# Reading an antibody interface on BjaR1

The binder covers a largely helical surface, marked by tryptophans, glutamates and a histidine-bearing loop, on the LuxR-type helix-turn-helix domain of the transcriptional activator BjaR1 from Bradyrhizobium diazoefficiens.

Target: TPYPSTRLTPREREVISWASQGKSAWEIGEILHITQRTAEEHLATAARKLGAVNRTHAVALAIRHK

Starting antibody Fv: VH: QVQLVQSGAEVKKPGASVKVSCKASGYISAVDSINWVRQATGQGLEWMGWMSEFFDTKGYAQKFQGRVTMTRNTSISTAYMELSSLRSEDTAVYYCARAGLINGKPYALAFGVWGQGTTVTVSS VL: QSVLTQPPSVSAAPGQKVTISCSGSSSNIGEFRVYWYQQLPGTAPKLLIYSNSNRPSGIPDRFSGSKSGTSATLGITGLQTGDEADYYCGTRDSSPSVTFVFGGGTKLTVL

Predicted complex (target, then binder):
Amino acid sequence: TPYPSTRLTPREREVISWASQGKSAWEIGEILHITQRTAEEHLATAARKLGAVNRTHAVALAIRHK
Amino acid sequence: QVQLVQSGAEVKKPGASVKVSCKASGYISAVDSINWVRQATGQGLEWMGWMSEFFDTKGYAQKFQGRVTMTRNTSISTAYMELSSLRSEDTAVYYCARAGLINGKPYALAFGVWGQGTTVTVSS
Amino acid sequence: QSVLTQPPSVSAAPGQKVTISCSGSSSNIGEFRVYWYQQLPGTAPKLLIYSNSNRPSGIPDRFSGSKSGTSATLGITGLQTGDEADYYCGTRDSSPSVTFVFGGGTKLTVL
């Protein structure tokens, strides 16, 4: 596979899970009691770990990899 | 329509622990959170911490770090708050409160449902 | 001391209007949405206003909320004796890490 086998942290998995259900970074911040900026940072980090080019791509890759 | 029913009043000595339960009836959404808030007689509201319904994720107010433990038993829809090393200033009414969706959106402090409160008295 | 400052008490006659202020900082009201809670004597608090200005179902429109800068205001018009209660603002605070804070509370007396 072209992607490195990099494990998402528990928080990155939580954030990606809510994003895959259509939640915005603001909504994720409310759900997880973090700031919107922190949620965006986790999404960006998860995207890099999954080899994605953006948030939408990261969500699709996360769904595929479970 | 959700209701939260809390366990009964407790009298404790300094140094003991208390565990207050909060049982939910009705539908609980995966985005819901249970929050614990206390209020000493004649005083204001003090947030103690929260726990997520979906993940085993929780957070405690700094003041209570090391003394509070929040848990749940999902099979009986019950959340628990345990406060250890009790002191007289812990005498208060302890509330559970649930935040969830309003019009499809989660609001962290939208405590739309509250338990009836549990009086904990700490006296020698 | 609460980081959110409310007047300890306010009063007005039935039918009048009252406002209750909630003063904070850039790390709380300046950054996050404000909530208001009503606590009638001897009862648990009740959500009155969420997300600065919205009313949950069952709250009459004579209750209003607003926020400007680092301050928030609860307005109550057409005061009724049943409005006599304690009122709390609440919001998140990001400094140094995210937490929740309540204001010190305001006792409303309807004379």

Residues are numbered sequentially along each chain. Initially, the heavy chain covers target E14, W18, W26, E27 and E30 through H33, while the light chain meets W26, G29, E30 and H33 through T35. All structures and binding effects here are computed, not measured. Each variant is compared with the best design so far, called the reference.

## 1. Heavy-chain S52→L

Heavy-chain S52, in CDR-H2, makes no steady target contact. Would the S52→L variant be preferred over the reference?

Result: Yes, it is predicted to bind better and becomes the reference. Leucine packs against target I31, probably burying hydrophobic surface that serine cannot cover.

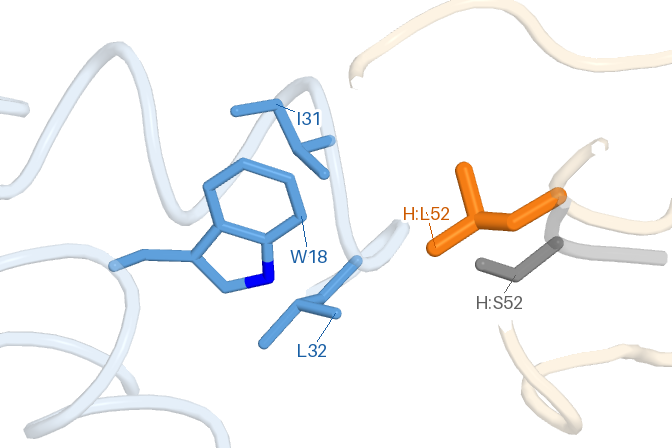
Heavy-chain S52→L is shown with the old side chain gray, the new one orange, and target W18, I31 and L32 blue. In every panel, a dashed line is a polar contact in that particular model; the discussion ignores those that don't recur across predictions.

## 2. Heavy-chain W50→Q

Heavy-chain W50, in CDR-H2, rests against target L32 and H33. Does W50→Q damage the interface?

Result: Yes, predicted binding suffers greatly. No reliable bound arrangement emerges, so the new contacts are unknown. Flexible, polar glutamine presumably cannot replace the broad indole ring.

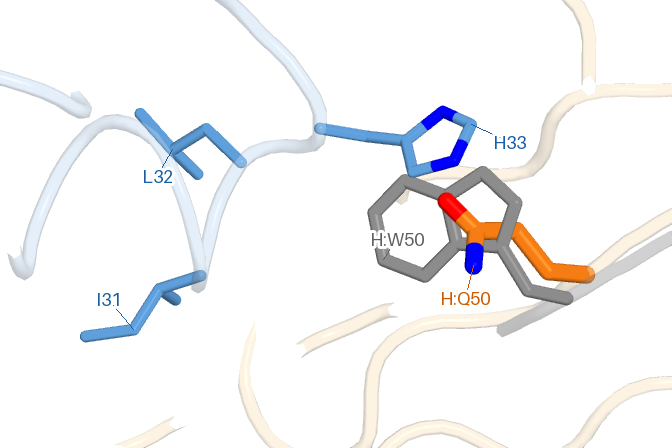
Heavy-chain W50→Q appears with target I31, L32 and H33.

## 3. Heavy-chain Y107→D

Heavy-chain Y107, in CDR-H3, lies against target W26. Were the binder to carry Y107→D, how would it fare?

Result: It is predicted to fare far worse than the reference and cannot be placed with confidence. Aspartate removes the aromatic ring, and nearby target E30 may repel its charge.

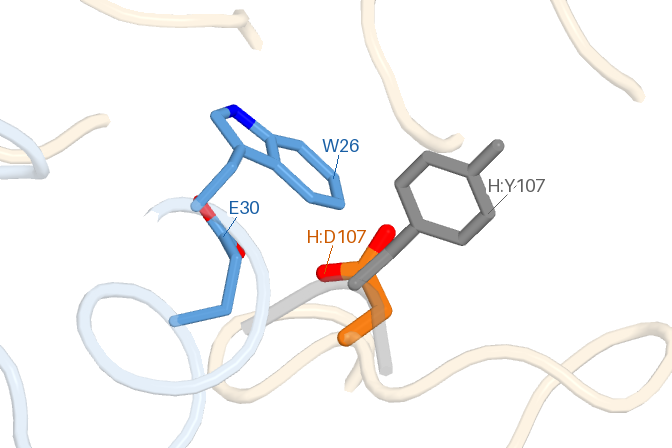
Heavy-chain Y107→D appears with target W26 and E30.

## 4. Light-chain F100→I

Light-chain F100, in CDR-L3, contacts target H33. Would the F100→I variant engage the target better?

Result: Yes, modelled binding improves, and the edit is carried forward. Isoleucine meets the same histidine, so the contacts do not explain the gain; a smaller side chain may simply fit more easily.

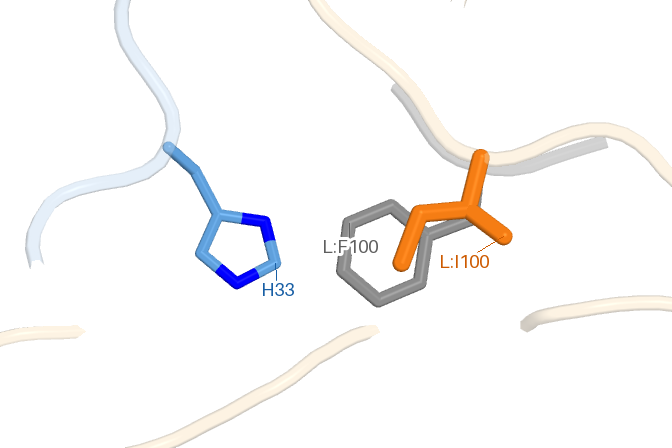
Light-chain F100→I appears with target H33.

## 5. Heavy-chain G112→D

Heavy-chain G112, in CDR-H3, has no stable contact with the target. Does G112→D harm the interface?

Result: No, binding is expected to hold, and the reference stays. Aspartate also finds no partner. Light-chain I100 loses its packing against target H33 at no apparent cost.

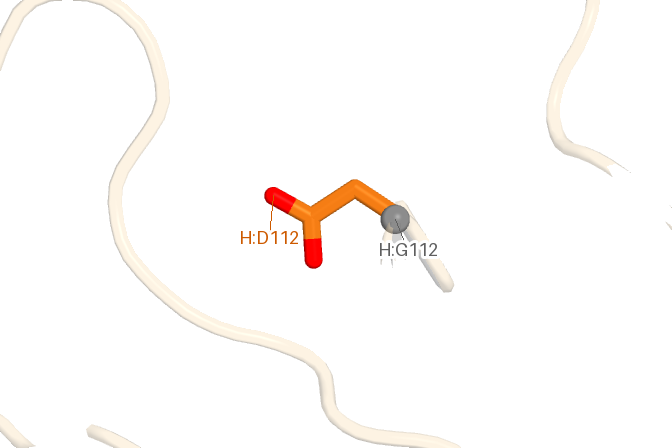
Heavy-chain G112→D is shown, with no target residue close enough to draw.

## 6. Heavy-chain A30→L

Heavy-chain A30, in CDR-H1, only grazes target W18. How would a binder with A30→L fare?

Result: It is predicted to be on par with the reference, which stays. Leucine brushes target W18 and Q21, probably too lightly to matter.

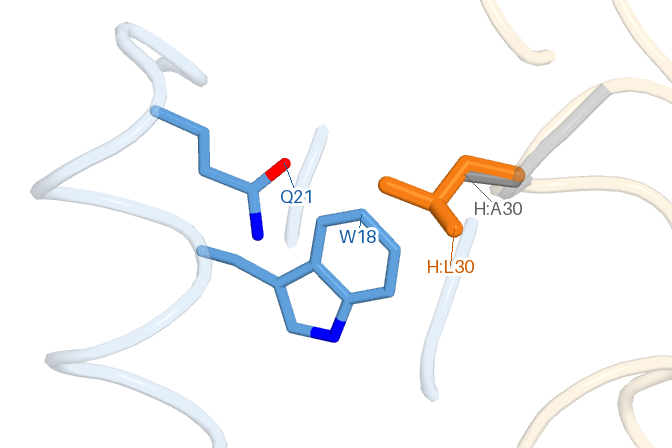
Heavy-chain A30→L appears with target W18 and Q21.

## 7. Light-chain Y35→N

Light-chain Y35, in CDR-L1, just reaches target E30. Would the Y35→N variant be preferred?

Result: No, the reference is predicted to bind better. Asparagine makes no steady target contact, although light-chain R92 gains packing against target E30. Tyrosine may matter by supporting neighbouring binder loops.

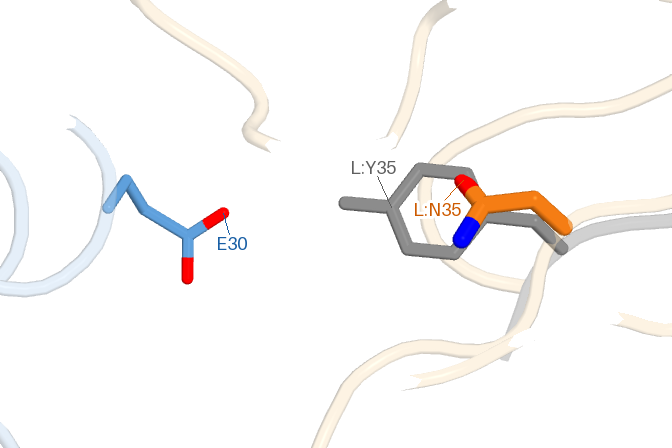
Light-chain Y35→N appears with target E30.

## 8. Light-chain P96→G

Light-chain P96, in CDR-L3, makes no lasting target contact. Does P96→G damage the interface?

Result: No, computed binding holds, and the reference is unchanged. Glycine engages nothing either, and proline's rigidity seems dispensable here.

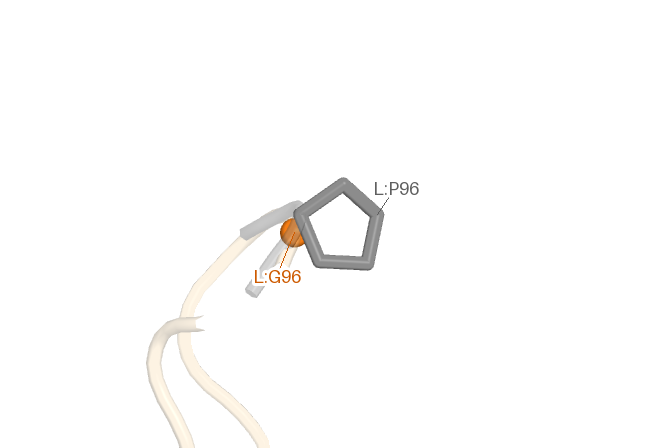
Light-chain P96→G is shown, with no target residue close enough to draw.

## 9. Heavy-chain V31→A

Heavy-chain V31, in CDR-H1, sits against target W18 and I31. Were the binder to carry V31→A, how would it compare?

Result: It is expected to roughly match the reference, so valine stays. Alanine keeps both contacts, suggesting that a small side chain suffices.

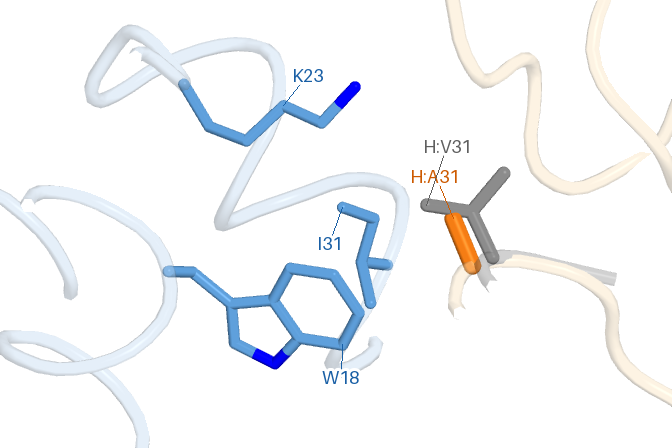
Heavy-chain V31→A appears with target W18, K23 and I31.

## 10. Heavy-chain W50→L

Heavy-chain W50 spans target L32 and H33. Would the W50→L variant be favored over the reference?

Result: No, predicted binding is better with the reference. Leucine keeps target H33 but loses L32. Meanwhile, that histidine gains packing from heavy-chain W47 and a hydrogen bond from the light-chain V98 backbone. Hydrophobicity apparently cannot substitute for tryptophan's size and shape.

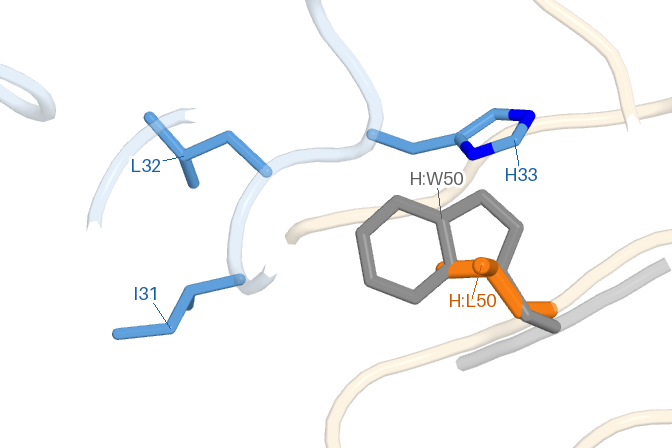
Heavy-chain W50→L appears with target I31, L32 and H33.

## 11. Heavy-chain Y107→V

Heavy-chain Y107 leans on target W26. Does Y107→V impair the interface?

Result: Yes, binding is predicted to suffer. Valine loses target W26 and only skims E30, probably because it is too short. New packing of heavy-chain P106 against target E30 does not compensate.

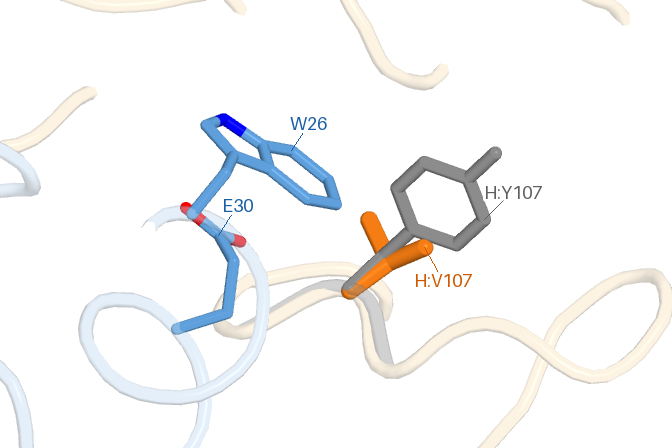
Heavy-chain Y107→V appears with target W26 and E30.

## 12. Heavy-chain W50→N

Heavy-chain W50 covers target L32 and H33. How would the binder fare with W50→N?

Result: It is expected to fare worse than the reference. Asparagine hydrogen-bonds to target H33 but gives up the packing, suggesting that a polar bond alone is insufficient.

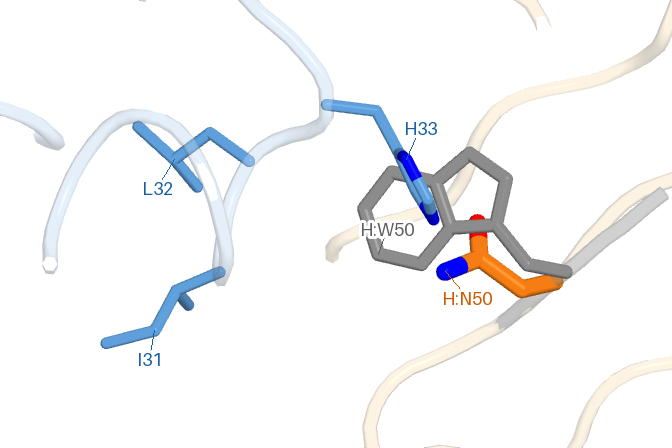
Heavy-chain W50→N appears with target I31, L32 and H33.

## 13. Heavy-chain E53→F

Heavy-chain E53, in CDR-H2, has no consistent target contact. Would the E53→F variant be preferred?

Result: Yes, it is predicted to bind better and becomes the reference. Phenylalanine makes no steady contact either. Elsewhere, target H33 gains a hydrogen bond from heavy-chain W50 and packing from light-chain R92, while losing packing from light-chain I100. The benefit may be indirect, through loop shape or less negative charge facing a glutamate-bearing surface.

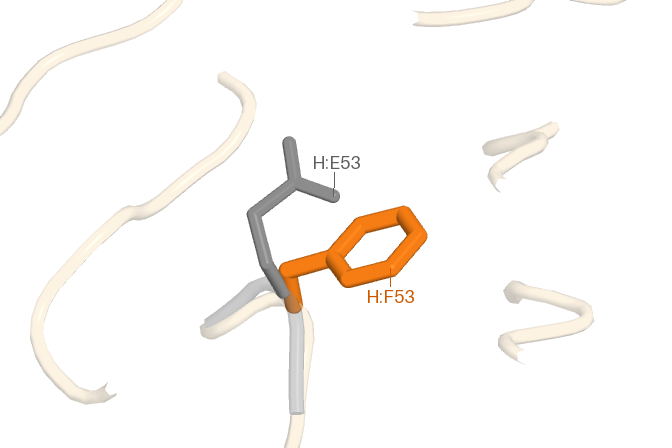
Heavy-chain E53→F is shown, with no target residue close enough to draw.

## 14. Heavy-chain V31→W

Heavy-chain V31 touches target W18 and I31. Does V31→W damage the interface?

Result: Yes, modelled binding suffers. Tryptophan keeps both contacts and adds target Q21 and K23. However, target H33 loses its hydrogen bond from heavy-chain W50 and packing from light-chain R92, while regaining light-chain I100. The bulk may shift the binder's seating.

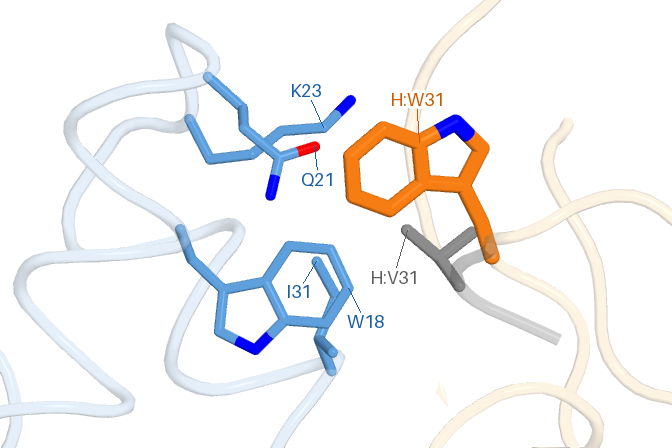
Heavy-chain V31→W appears with target W18, Q21, K23 and I31.

## 15. Light-chain I100→L

Light-chain I100 now only brushes target H33. Were the binder to carry I100→L, how would it fare?

Result: It is predicted to be about level with the reference, so isoleucine stays. Leucine packs against that histidine without clear benefit, suggesting that either aliphatic shape fits.

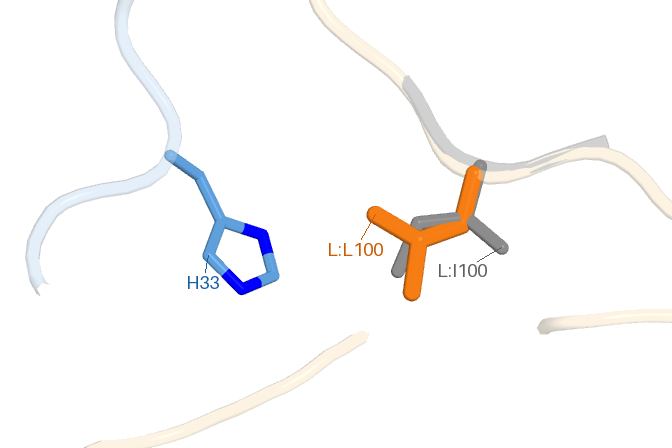
Light-chain I100→L appears with target H33.

## 16. Heavy-chain Y107→K

Heavy-chain Y107 rests on target W26. Would the Y107→K variant be preferred?

Result: No, the reference is expected to bind better. Lysine still contacts target W26, but probably imitates an aromatic ring poorly. Heavy-chain P106 gains packing against target E30, and light-chain I100 against target H33. That histidine loses its hydrogen bond from heavy-chain W50 and packing from light-chain R92.

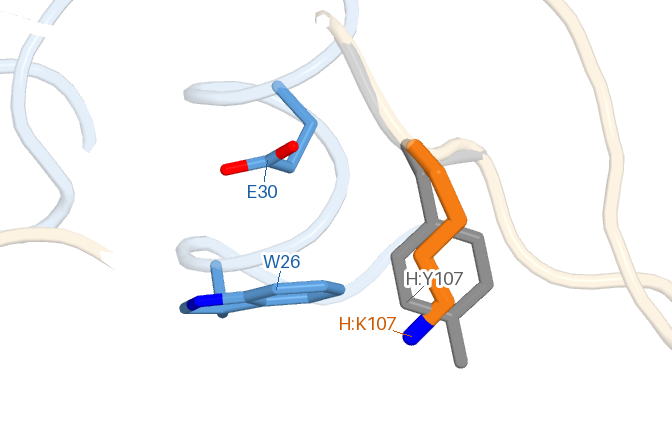
Heavy-chain Y107→K appears with target W26 and E30.

## What this target wants

The best design carries heavy-chain S52→L and E53→F with light-chain F100→I. It is predicted to bind far better than the start, with moderate confidence in the modelled interface.

Final design: VH: QVQLVQSGAEVKKPGASVKVSCKASGYISAVDSINWVRQATGQGLEWMGWMLFFFDTKGYAQKFQGRVTMTRNTSISTAYMELSSLRSEDTAVYYCARAGLINGKPYALAFGVWGQGTTVTVSS VL: QSVLTQPPSVSAAPGQKVTISCSGSSSNIGEFRVYWYQQLPGTAPKLLIYSNSNRPSGIPDRFSGSKSGTSATLGITGLQTGDEADYYCGTRDSSPSVTIVFGGGTKLTVL

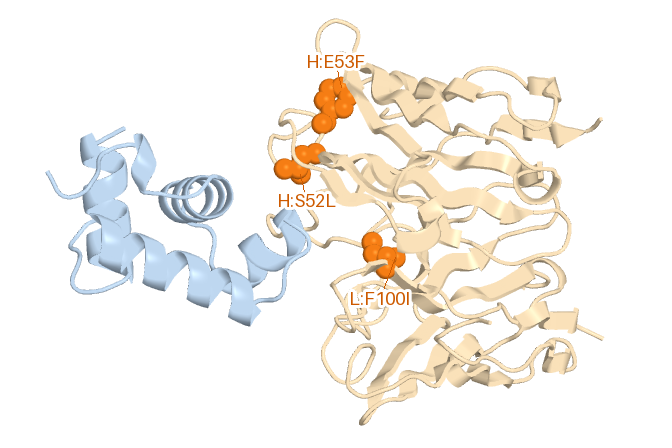
The final complex shows the target in pale blue, the binder in pale orange, and side chains differing from the start as orange spheres.

The predictions favor two aromatic anchors: heavy-chain W50 against target L32 and H33, and heavy-chain Y107 against target W26. Around them, they favor leucine at heavy-chain 52 against target I31, a small hydrophobic residue at heavy-chain 31, and isoleucine or leucine at light-chain 100. Heavy-chain F53 and light-chain Y35 are preferred despite little or no direct contact.

Polar contacts complete the modelled interface, though no variant edits the residues making them. Light-chain R92 forms a salt bridge with target E30 and hydrogen-bonds to the target backbone at G29 and I34. Heavy-chain T57 hydrogen-bonds to target E14, and the heavy-chain A108 backbone to target E30.

The predictions disfavor trading either anchor for a smaller, nonaromatic side chain, especially glutamine at heavy-chain 50 or aspartate at heavy-chain 107. They also disfavor asparagine at light-chain 35 and tryptophan at heavy-chain 31, even though the latter touches more of the target.